# Editing an antibody Fv against a mycobacterial GreA/GreB-domain protein

The target is a transcription elongation factor GreA/GreB C-terminal domain-containing protein from Mycobacterium.

Target sequence: MDRLLRTGPAPSDNSDVLPGGTQVTLKFADGEVVTMHVISIVEETPVGREAETLTARSPLALALVGHKAGDKVTYSTPQGESQVELVALKLPK

Starting Fv, numbered sequentially along each chain: VH: EVQLVESGGGLVQPGGSLRLSCAASGFPVRRYGIHWVRQAPGKGLEWVAEFLLRDGKIYYADSVKGRFTISADTSKNTAYLQMNSLRAEDTAVYYCARERDEYYVDPGDVGLEYWGQGTLVTVSS VL: DIQMTQSPSSLSASVGDRVTITCRASQSISDYLAWYQQKPGKAPKLLIYSASRLDSGVPSRFSGSRSGTDFTLTISSLQPEDFATYYCQQFYNGVSTFGQGTKVEIK

In silico complex, binder last:
């Protein structure tokens, strides 16, 4: 992992994206709770799991960087701003 | 396989009402932007409405605002377009279409990747 | 609302020609534009998403580009199956609009 590969020593010295393998549990505006799996690039999207997959540089994933469980997170879409609650976040080992 | 199938088109008099259905398969309708696009005979494409149920976002073209209502039934995985106070200029083939995942899978992606076959609405005296 | 001015409204070209179609947005819309092909009696088909990205299965002779508010669809070598009408669509800030369309006829 790392900074990308963690060139700095600090515990918070992370990249500007969530690492591939991160699991995020989100509560959307309609009340649906979904666990999504972060992948690094779109080509890694598992067949049949597109709705449960979140690319690391997607607007939603970028907005989650630096947030913790319980936070309400605003992210931008072409249609405007949307909001989600970060229920849980599990970093990869 | 992603599929969209429109139904409910037909002949209706001016001032009448009609409800179109868009039955979706291969994806949950609540998680993707669903658009309605229409095309009058011999004319170009006209965007009508969109919603993203998950985010509570709904938008309408000015030409239909106040007359048309977009909705969904997630238990049937189906989107609807309720059309009221119909006018002759609403005569068109109506398509439903699904967005690409512009913020979950591919960052910043826009475009209507999947389309139904269309259903014809004719508004005639 | 954002107006999309598409040109030309129609054109005739020979197989093998390079064809260029443009859409101009009335304001900045970032890369939030798509290009579609539509053949008579069929639903539109997505060609280019996000201004310049080729949709899966679309031949590489199709390409899209942006310069400011000007967007271009290019067919590098026109084929007989490219006879169709082409549309742009903007997706900026909720309310969407299409260009008027460009009918491409093969001589």
């Amino acid at each position: 992992m790392d900074r990308l590969l963690r060139t700095g020593p600090a515990p918070s010295d992370n990249s500007d994206v969530l690492p591939g393998g991160t699991q995020v549990t989100l509560k959307f505006a309609d009340g649906e709770v979904v666990t999504m799996h972060v992948i690094s690039i779109v080509e890694e999207t598992p067949v049949g799991r597109e709705a449960e997959t979140l690319t690391a540089r997607s607007p939603l994933a970028l907005a989650l960087v630096g947030h913790k469980a319980g936070d309400k997170v605003t992210y931008s879409t072409p249609q405007g701003e949307s909001q989600v609650e970060l229920v849980a976040l599990k970093l990869p080992k | 396989e992603v599929q969209l199938v429109e139904s409910g088109g037909g002949l209706v008099q001016p001032g009448g009402s009609l409800r179109l259905s868009c039955a979706a398969s291969g994806f949950p309708v609540r998680r993707y932007g669903i658009h309605w696009v229409r095309q009058a005979p011999g004319k170009g494409l006209e965007w009508v409405a969109e919603f993203l149920l998950r985010d509570g976002k709904i938008y309408y073209a000015d030409s239909v605002k106040g007359r048309f209502t977009i909705s969904a039934d997630t238990s049937k995985n189906t989107a609807y377009l309720q059309m009221n106070s119909l006018r002759a200029e609403d005569t068109a083939v109506y398509y439903c279409a699904r967005e690409r995942d512009e913020y979950y899978v591919d960052p910043g992606d826009v475009g209507l990747e999947y389309w139904g076959q269309g259903t014809l609405v004719t508004v005639s005296s | 609302d954002i107006q999309m001015t598409q040109s030309p409204s129609s054109l005739s070209a020979s197989v093998g020609d390079r064809v260029t179609i443009t859409c101009r947005a009335s304001q900045s819309i970032s890369d939030y534009l798509a290009w579609y092909q539509q053949k008579p009696g069929k639903a539109p088909k997505l060609l280019i998403y996000s201004a310049s990205r080729l949709d899966s299965g679309v031949p590489s002779r199709f390409s899209g580009s942006r310069s400011g508010t000007d967007f271009t669809l290019t067919i590098s070598s026109l084929q007989p199956e490219d006879f169709a009408t082409y549309y742009c669509q903007q997706f900026y800030n909720g309310v969407s609009t299409f260009g008027q369309g460009t009918k491409v006829e093969i001589k």

All structures and outcomes here come from computer prediction, not from experiment.

## Step 1. Heavy-chain position 53

The first edit puts asparagine in place of heavy-chain Leu53, a CDR-H2 residue that only grazes target Asp30. The variant is dropped, as it is predicted to bind much worse. The model finds no reliable binding pose, and the leucine's faint contact does not explain so large a loss.

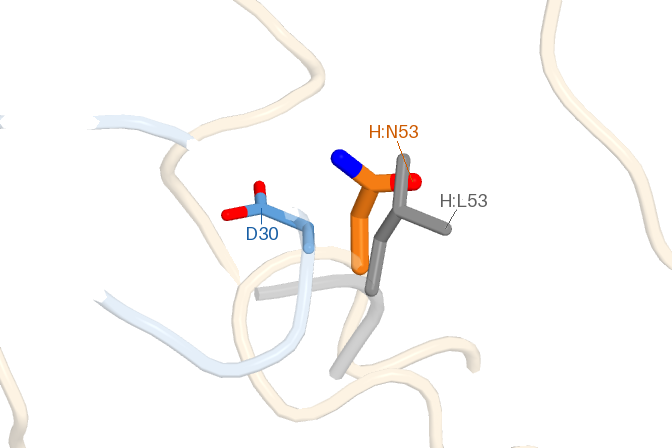
Asparagine in place of heavy-chain Leu53 near target Asp30, with the old side chain gray, the new one orange and target residues blue. Dashes in these pictures mark polar contacts in a single prediction; only those that persist from model to model count as bonds in the text.

## Step 2. Heavy-chain position 55

Asparagine goes in place of heavy-chain Asp55, which hydrogen-bonds from CDR-H2 to target Tyr75 and Ser82. In this model, the edit appears to leave the Fv far worse at binding, and it is set aside. No convincing pose forms. The amide keeps the shape of aspartate but loses its charge, which suggests that these target hydroxyls favor a carboxylate partner.

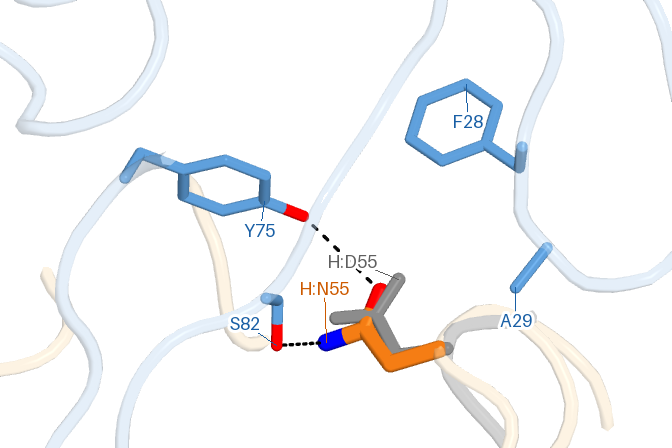
Asparagine in place of heavy-chain Asp55, with target Phe28, Ala29, Tyr75 and Ser82.

## Step 3. Heavy-chain positions 53, 55 and 105

This step puts histidine in place of heavy-chain Leu53, glutamate in place of Asp55 and serine in place of Val105. The leucine grazes target Asp30, the aspartate bonds to target Tyr75 and Ser82, and the valine, in CDR-H3, makes a backbone hydrogen bond to target Thr55. The combination deserves attention because it greatly improves predicted binding, and it becomes the parent, the design on which further edits are made.

His53 packs on target Asp30 and hydrogen-bonds to it. Glu55 keeps the bond to target Tyr75 and rests against Ser82, while Ser105 makes only light contact. Giving Asp30 a partner while retaining the acid at 55 may account for the gain, but no edit is tested alone.

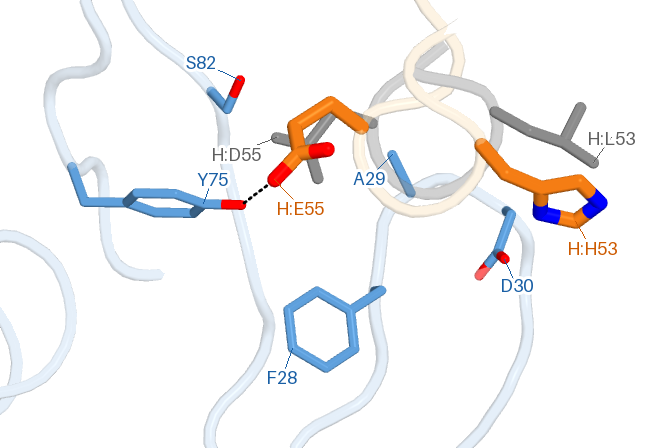
Glutamate in place of heavy-chain Asp55 and histidine in place of Leu53, with target Asp30, Tyr75 and Ser82.

## Step 4. Heavy-chain positions 57 and 104, light-chain position 94

Isoleucine goes in place of heavy-chain Lys57, phenylalanine in place of heavy-chain Tyr104 and asparagine in place of light-chain Gly94. The lysine hydrogen-bonds to the backbone of target Glu81, the tyrosine's backbone bonds to target Thr55, and the glycine brushes target Pro78 and Gln79. For predicted binding, this is a large setback, and the parent stays.

Phe104 now packs on target Val42, Thr45, Glu50 and Thr53, while Ile57 and Asn94 hardly reach the target. Both hydrogen bonds are gone, and the new packing may not make up for them, though the edits cannot be judged separately.

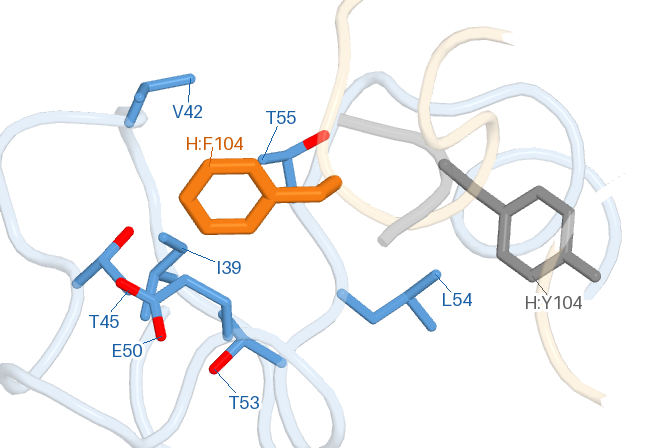
Phenylalanine in place of heavy-chain Tyr104, with target Val42, Thr45, Glu50, Thr53 and Thr55.

## Step 5. Heavy-chain position 55

Tyrosine goes in place of heavy-chain Glu55, which bonds to target Tyr75 and packs on Ser82. The prediction is that this severely impairs binding, so it is not kept. The Fv has no dependable pose. A bulky, neutral ring is probably a poor substitute for a carboxylate here.

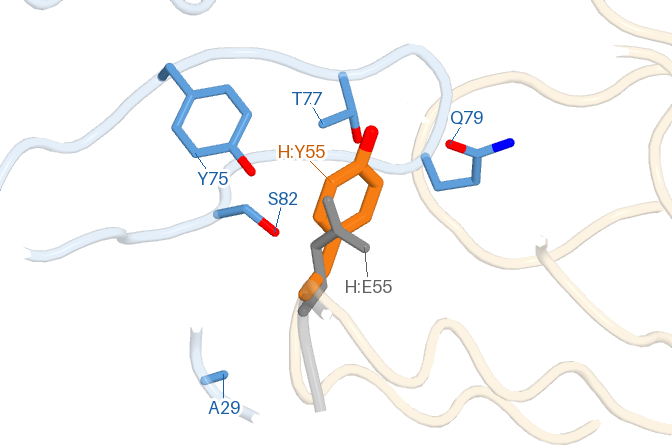
Tyrosine in place of heavy-chain Glu55, with target Tyr75, Thr77, Gln79 and Ser82.

## Step 6. Heavy-chain position 53, light-chain position 93

The edits are arginine in place of heavy-chain His53, the partner of target Asp30, and glutamate in place of light-chain Asn93, which makes a backbone-to-backbone bond from CDR-L3 to target Pro78. The variant is dropped, with weaker predicted binding.

Arg53 forms a salt bridge with target Asp30, and Glu93 keeps the backbone bond. Histidine's close packing may be worth more than the salt bridge, or the new light-chain charge may carry the cost.

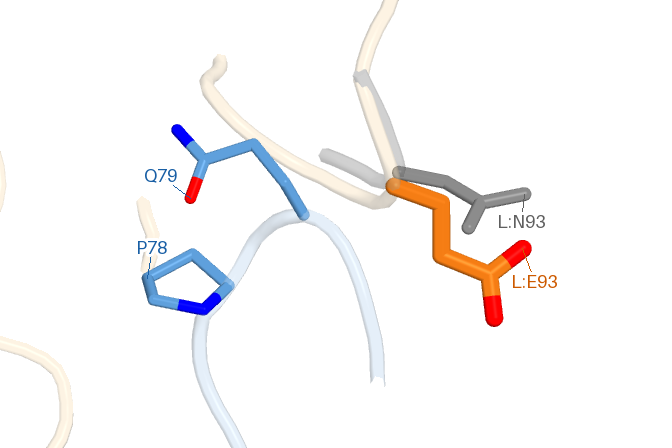
Glutamate in place of light-chain Asn93, with target Pro78 and Gln79.

## Step 7. Heavy-chain position 106, light-chain position 92

Glutamate goes in place of heavy-chain Asp106, which has no lasting target contact, and serine in place of light-chain Tyr92, which skims target Pro78. In the model, the pair leaves binding about where it was, and the parent is retained. Glu106 just reaches target Arg57 and Pro59, and Ser92 still skims Pro78. Both positions seem peripheral in this pose.

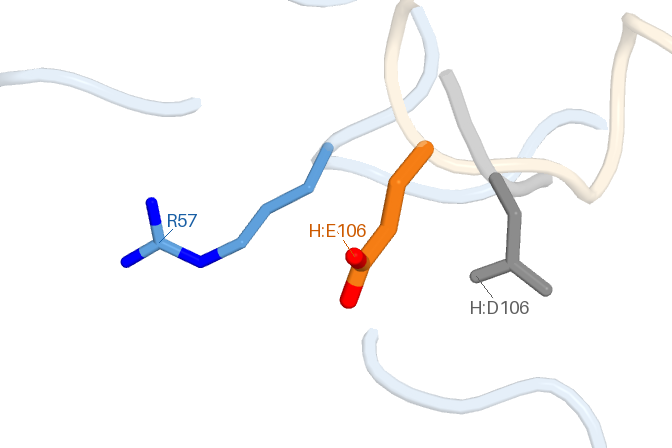
Glutamate in place of heavy-chain Asp106, with target Arg57.

## Step 8. Heavy-chain position 55

Valine goes in place of heavy-chain Glu55, the residue that meets target Tyr75 and Ser82. The edit is instructive because it sharply impairs predicted binding, and it is discarded. The model cannot place the Fv with confidence. Valine, asparagine and tyrosine differ widely in size and polarity, so the missing negative charge is the likeliest common cause.

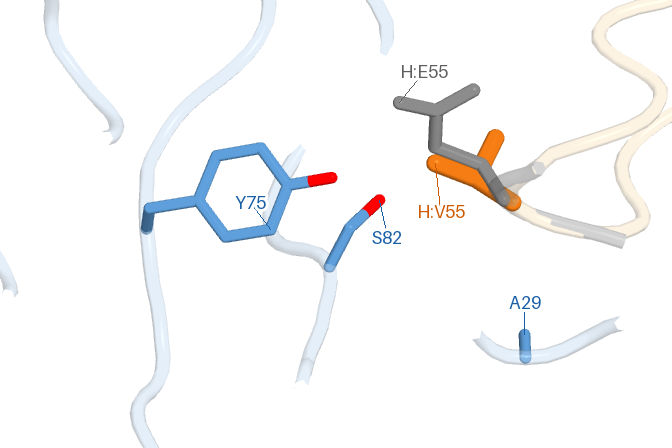
Valine in place of heavy-chain Glu55, with target Ala29, Tyr75 and Ser82.

## Step 9. Heavy-chain positions 31 and 108, light-chain position 93

This step puts lysine in place of heavy-chain Arg31, proline in place of heavy-chain Gly108 and phenylalanine in place of light-chain Asn93. The arginine, in CDR-H1, lightly touches target Ala51 and Glu52. The glycine grazes target Pro78, to which the asparagine's backbone bonds. Predicted binding falls behind that of the parent, which is retained.

Lys31 packs on target Ala51 and forms a salt bridge with Glu52. Pro108 packs on target Pro59 and Pro78, and Phe93 keeps the backbone bond while adding contact with target Gly80. However, heavy-chain Tyr104 loses its backbone bond to target Thr55, and heavy-chain Glu55 comes off target Ser82. These losses may outweigh the additions.

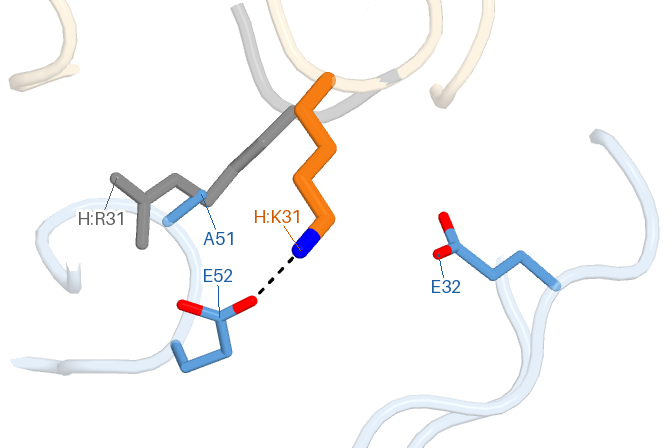
Lysine in place of heavy-chain Arg31, with target Glu32, Ala51 and Glu52.

## Step 10. Heavy-chain position 31

Glycine goes in place of heavy-chain Arg31, which makes only glancing contact with target Ala51 and Glu52. This is predicted to improve binding, and the variant becomes the parent.

Gly31 has no persistent target contact, but heavy-chain Arg54 gains a hydrogen bond to the backbone of target Ala51. That bond also appears in the step 9 variant, so it does not guarantee a gain. Removing a long, little-used side chain may let the neighboring loops settle better.

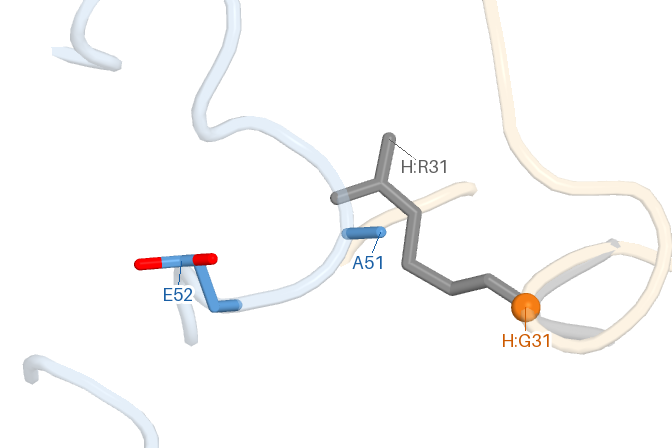
Glycine in place of heavy-chain Arg31, with target Ala51 and Glu52.

## Step 11. Heavy-chain position 105

Histidine goes in place of heavy-chain Ser105, which brushes target Thr55, Ser58 and Pro59. The variant brings no real predicted gain or loss, so serine stays. His105 packs on target Thr45, Glu50 and Thr55 and bonds to the backbone of Thr53. The cost of burying polar groups may cancel the value of these contacts.

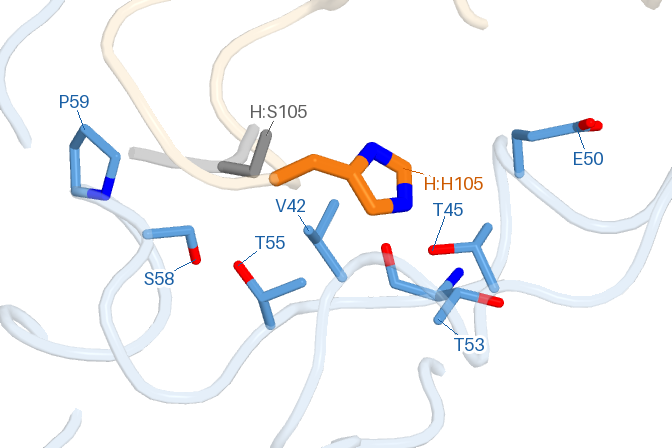
Histidine in place of heavy-chain Ser105, with target Thr45, Glu50, Thr53 and Thr55.

## Step 12. Light-chain positions 93 and 94

Serine goes in place of light-chain Asn93, whose backbone bonds to target Pro78, and tryptophan in place of Gly94, which lies lightly against target Pro78 and Gln79. In this model, the pair leaves the Fv much worse at binding and is rejected. No reliable pose remains. Tryptophan may crowd the target loop, although the serine could also contribute.

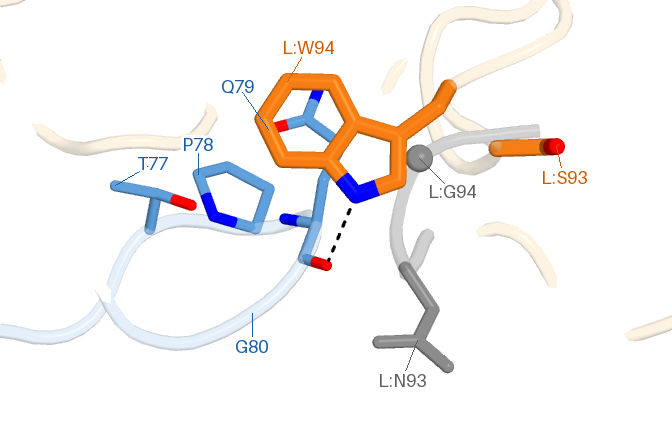
Serine in place of light-chain Asn93 and tryptophan in place of Gly94, with target Thr77, Pro78, Gln79 and Gly80.

## Step 13. Heavy-chain position 54

Valine goes in place of heavy-chain Arg54. The arginine packs on target Phe28, forms a salt bridge with Glu32 and bonds to the backbones of Ala29, Asp30 and Ala51. The edit is informative because predicted binding drops steeply, and it is not carried forward. The model finds no trustworthy pose, probably because valine has neither the reach nor the charge to tie these target residues together.

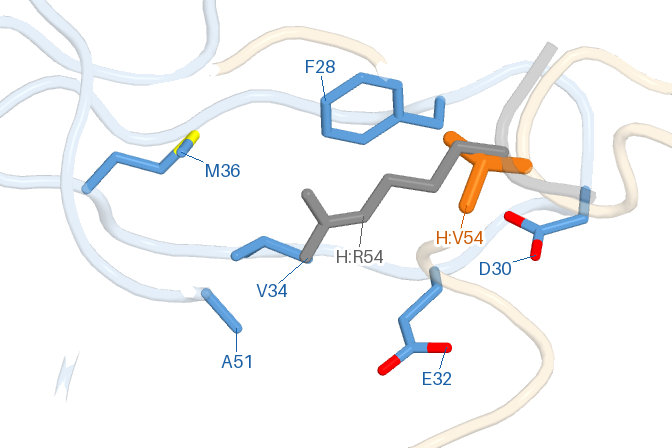
Valine in place of heavy-chain Arg54, with target Phe28, Asp30, Glu32 and Ala51.

## Step 14. Heavy-chain position 102, light-chain position 94

Proline goes in place of heavy-chain Glu102, which grazes target Glu50, Ala51 and Thr53, and glutamate in place of light-chain Gly94, which grazes target Pro78 and Gln79. In predicted binding, the pair is a large advance and becomes the parent.

The new residues make little contact, with Pro102 brushing target Pro59, Thr77 and Gln79 and Glu94 brushing Gln79. The pose shifts, however. Heavy-chain Tyr32 now hydrogen-bonds to target Glu50 and packs on it and Ala51, while heavy-chain Pro28, Leu52 and Lys57 give up contacts. Proline may stiffen CDR-H3, and removing an acid near target Glu50 may ease repulsion, but the credit belongs to the pair.

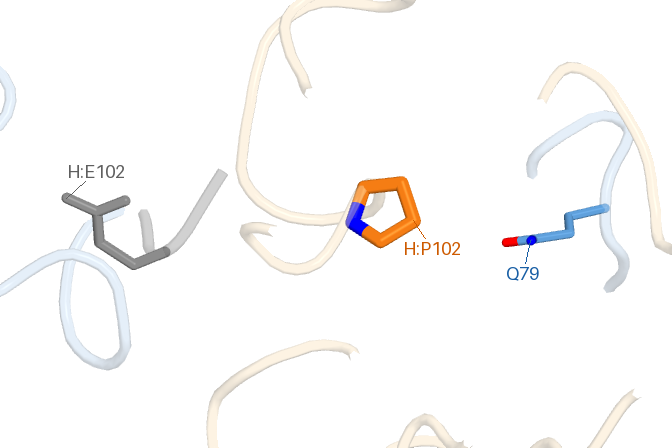
Proline in place of heavy-chain Glu102 near target Gln79, with the old binder laid onto the new pose.

## Step 15. Heavy-chain position 103

Phenylalanine goes in place of heavy-chain Tyr103, which packs on target Tyr75, Ser76 and Thr77 and bonds to the backbones of Leu60 and Gly80. Binding is expected to suffer greatly, and the parent stays. Phe103 keeps only the packing on target Thr77, and heavy-chain Tyr59 loses its bond to the backbone of target Gln79. The hydroxyl, the only group removed, probably holds the ring in position.

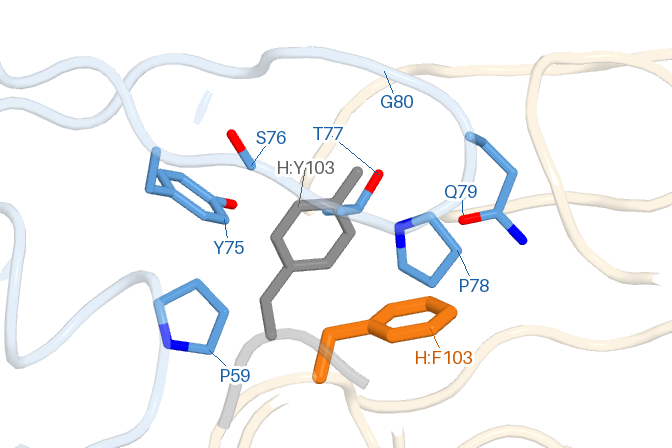
Phenylalanine in place of heavy-chain Tyr103, with target Tyr75, Ser76, Thr77 and Gly80.

## Step 16. Heavy-chain position 57

Arginine goes in place of heavy-chain Lys57, which bonds to the backbone of target Glu81. This variant is dropped, as its predicted binding is far weaker. Arg57 bonds to and packs on target Gln79 instead. The pose shifts, and heavy-chain Arg54 loses its packing on target Asp30, Val34 and Ala51. Charge alone seems insufficient, since both arginine and the earlier isoleucine miss the Glu81 backbone.

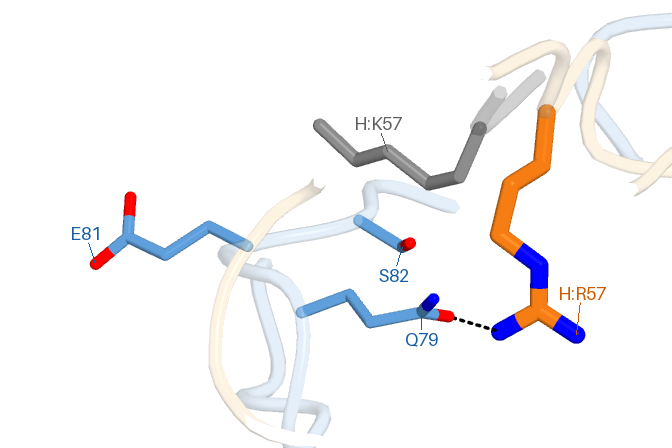
Arginine in place of heavy-chain Lys57, with target Gln79, Glu81 and Ser82.

## Step 17. Heavy-chain positions 55, 105 and 107

The edits are threonine in place of heavy-chain Glu55, asparagine in place of Ser105 and isoleucine in place of Pro107. The glutamate bonds to and packs on target Tyr75 and Ser82. The serine brushes target Val42, Thr55, Ser58 and Pro59, and the proline brushes target Arg57. In the model, these edits leave binding far worse and are not kept.

Asn105 bonds to target Thr53 and Thr55, and Ile107 packs on target Pro59, Thr77 and Pro78. However, heavy-chain Thr55 only packs on target Ser82, and heavy-chain Tyr32 loses its hold on target Glu50 and Ala51. Removing the acid is a plausible cause, given the earlier edits at 55, but it is not isolated here.

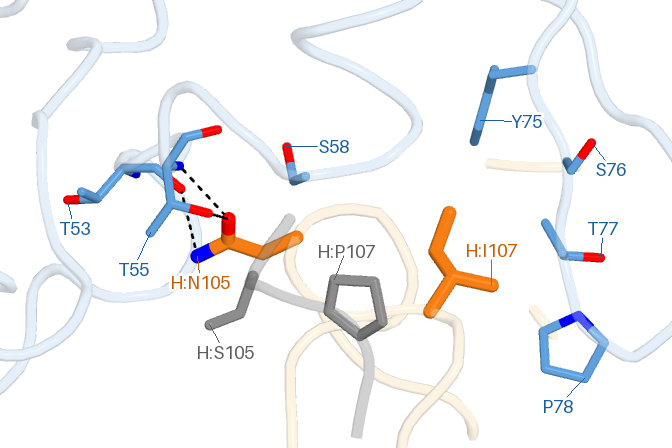
Asparagine in place of heavy-chain Ser105 and isoleucine in place of Pro107, with target Thr53, Thr55, Thr77 and Pro78.

## What the predictions favor

The best design comes from step 14. It carries heavy-chain Gly31, His53, Glu55, Pro102 and Ser105 and light-chain Glu94, and it is predicted to bind far better than the starting Fv, with a confidently modelled interface.

Final Fv: VH: EVQLVESGGGLVQPGGSLRLSCAASGFPVRGYGIHWVRQAPGKGLEWVAEFLHREGKIYYADSVKGRFTISADTSKNTAYLQMNSLRAEDTAVYYCARERDPYYSDPGDVGLEYWGQGTLVTVSS VL: DIQMTQSPSSLSASVGDRVTITCRASQSISDYLAWYQQKPGKAPKLLIYSASRLDSGVPSRFSGSRSGTDFTLTISSLQPEDFATYYCQQFYNEVSTFGQGTKVEIK

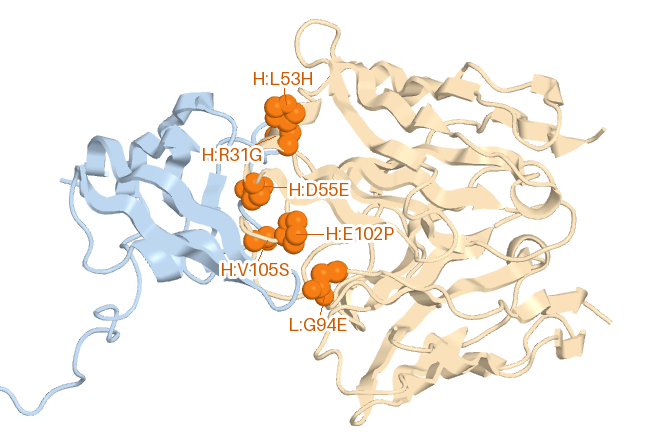
The final complex, with the target pale blue, the Fv pale orange and side chains that differ from the start as orange spheres.

The heavy chain carries most of the interface. In CDR-H2, the predictions favor arginine at 54 to span target Phe28, Glu32 and Ala51, an acid at 55 for target Tyr75 and Ser82, and lysine at 57 for the backbone of target Glu81. Histidine at 53 suits target Asp30, though it is only introduced alongside other edits.

In CDR-H3, position 103 calls for tyrosine, hydroxyl included. Tyr104 covers the hydrophobic patch of target Phe28, Met36, Leu54 and Leu60 and bonds to the backbone of Thr55. The predictions also favor glycine at heavy-chain 31, and proline at heavy-chain 102 together with glutamate at light-chain 94, a pair that brings heavy-chain Tyr32 onto target Glu50. Heavy-chain 105 accepts serine or histidine.

The edits to avoid are neutral residues at heavy-chain 55, a short hydrophobic residue at 54, asparagine at 53 and perhaps a bulky ring at light-chain 94. Even conservative swaps at heavy-chain 57 and 103 are predicted to be costly, and added contacts at the margins offer little when the central hydrogen bonds are lost.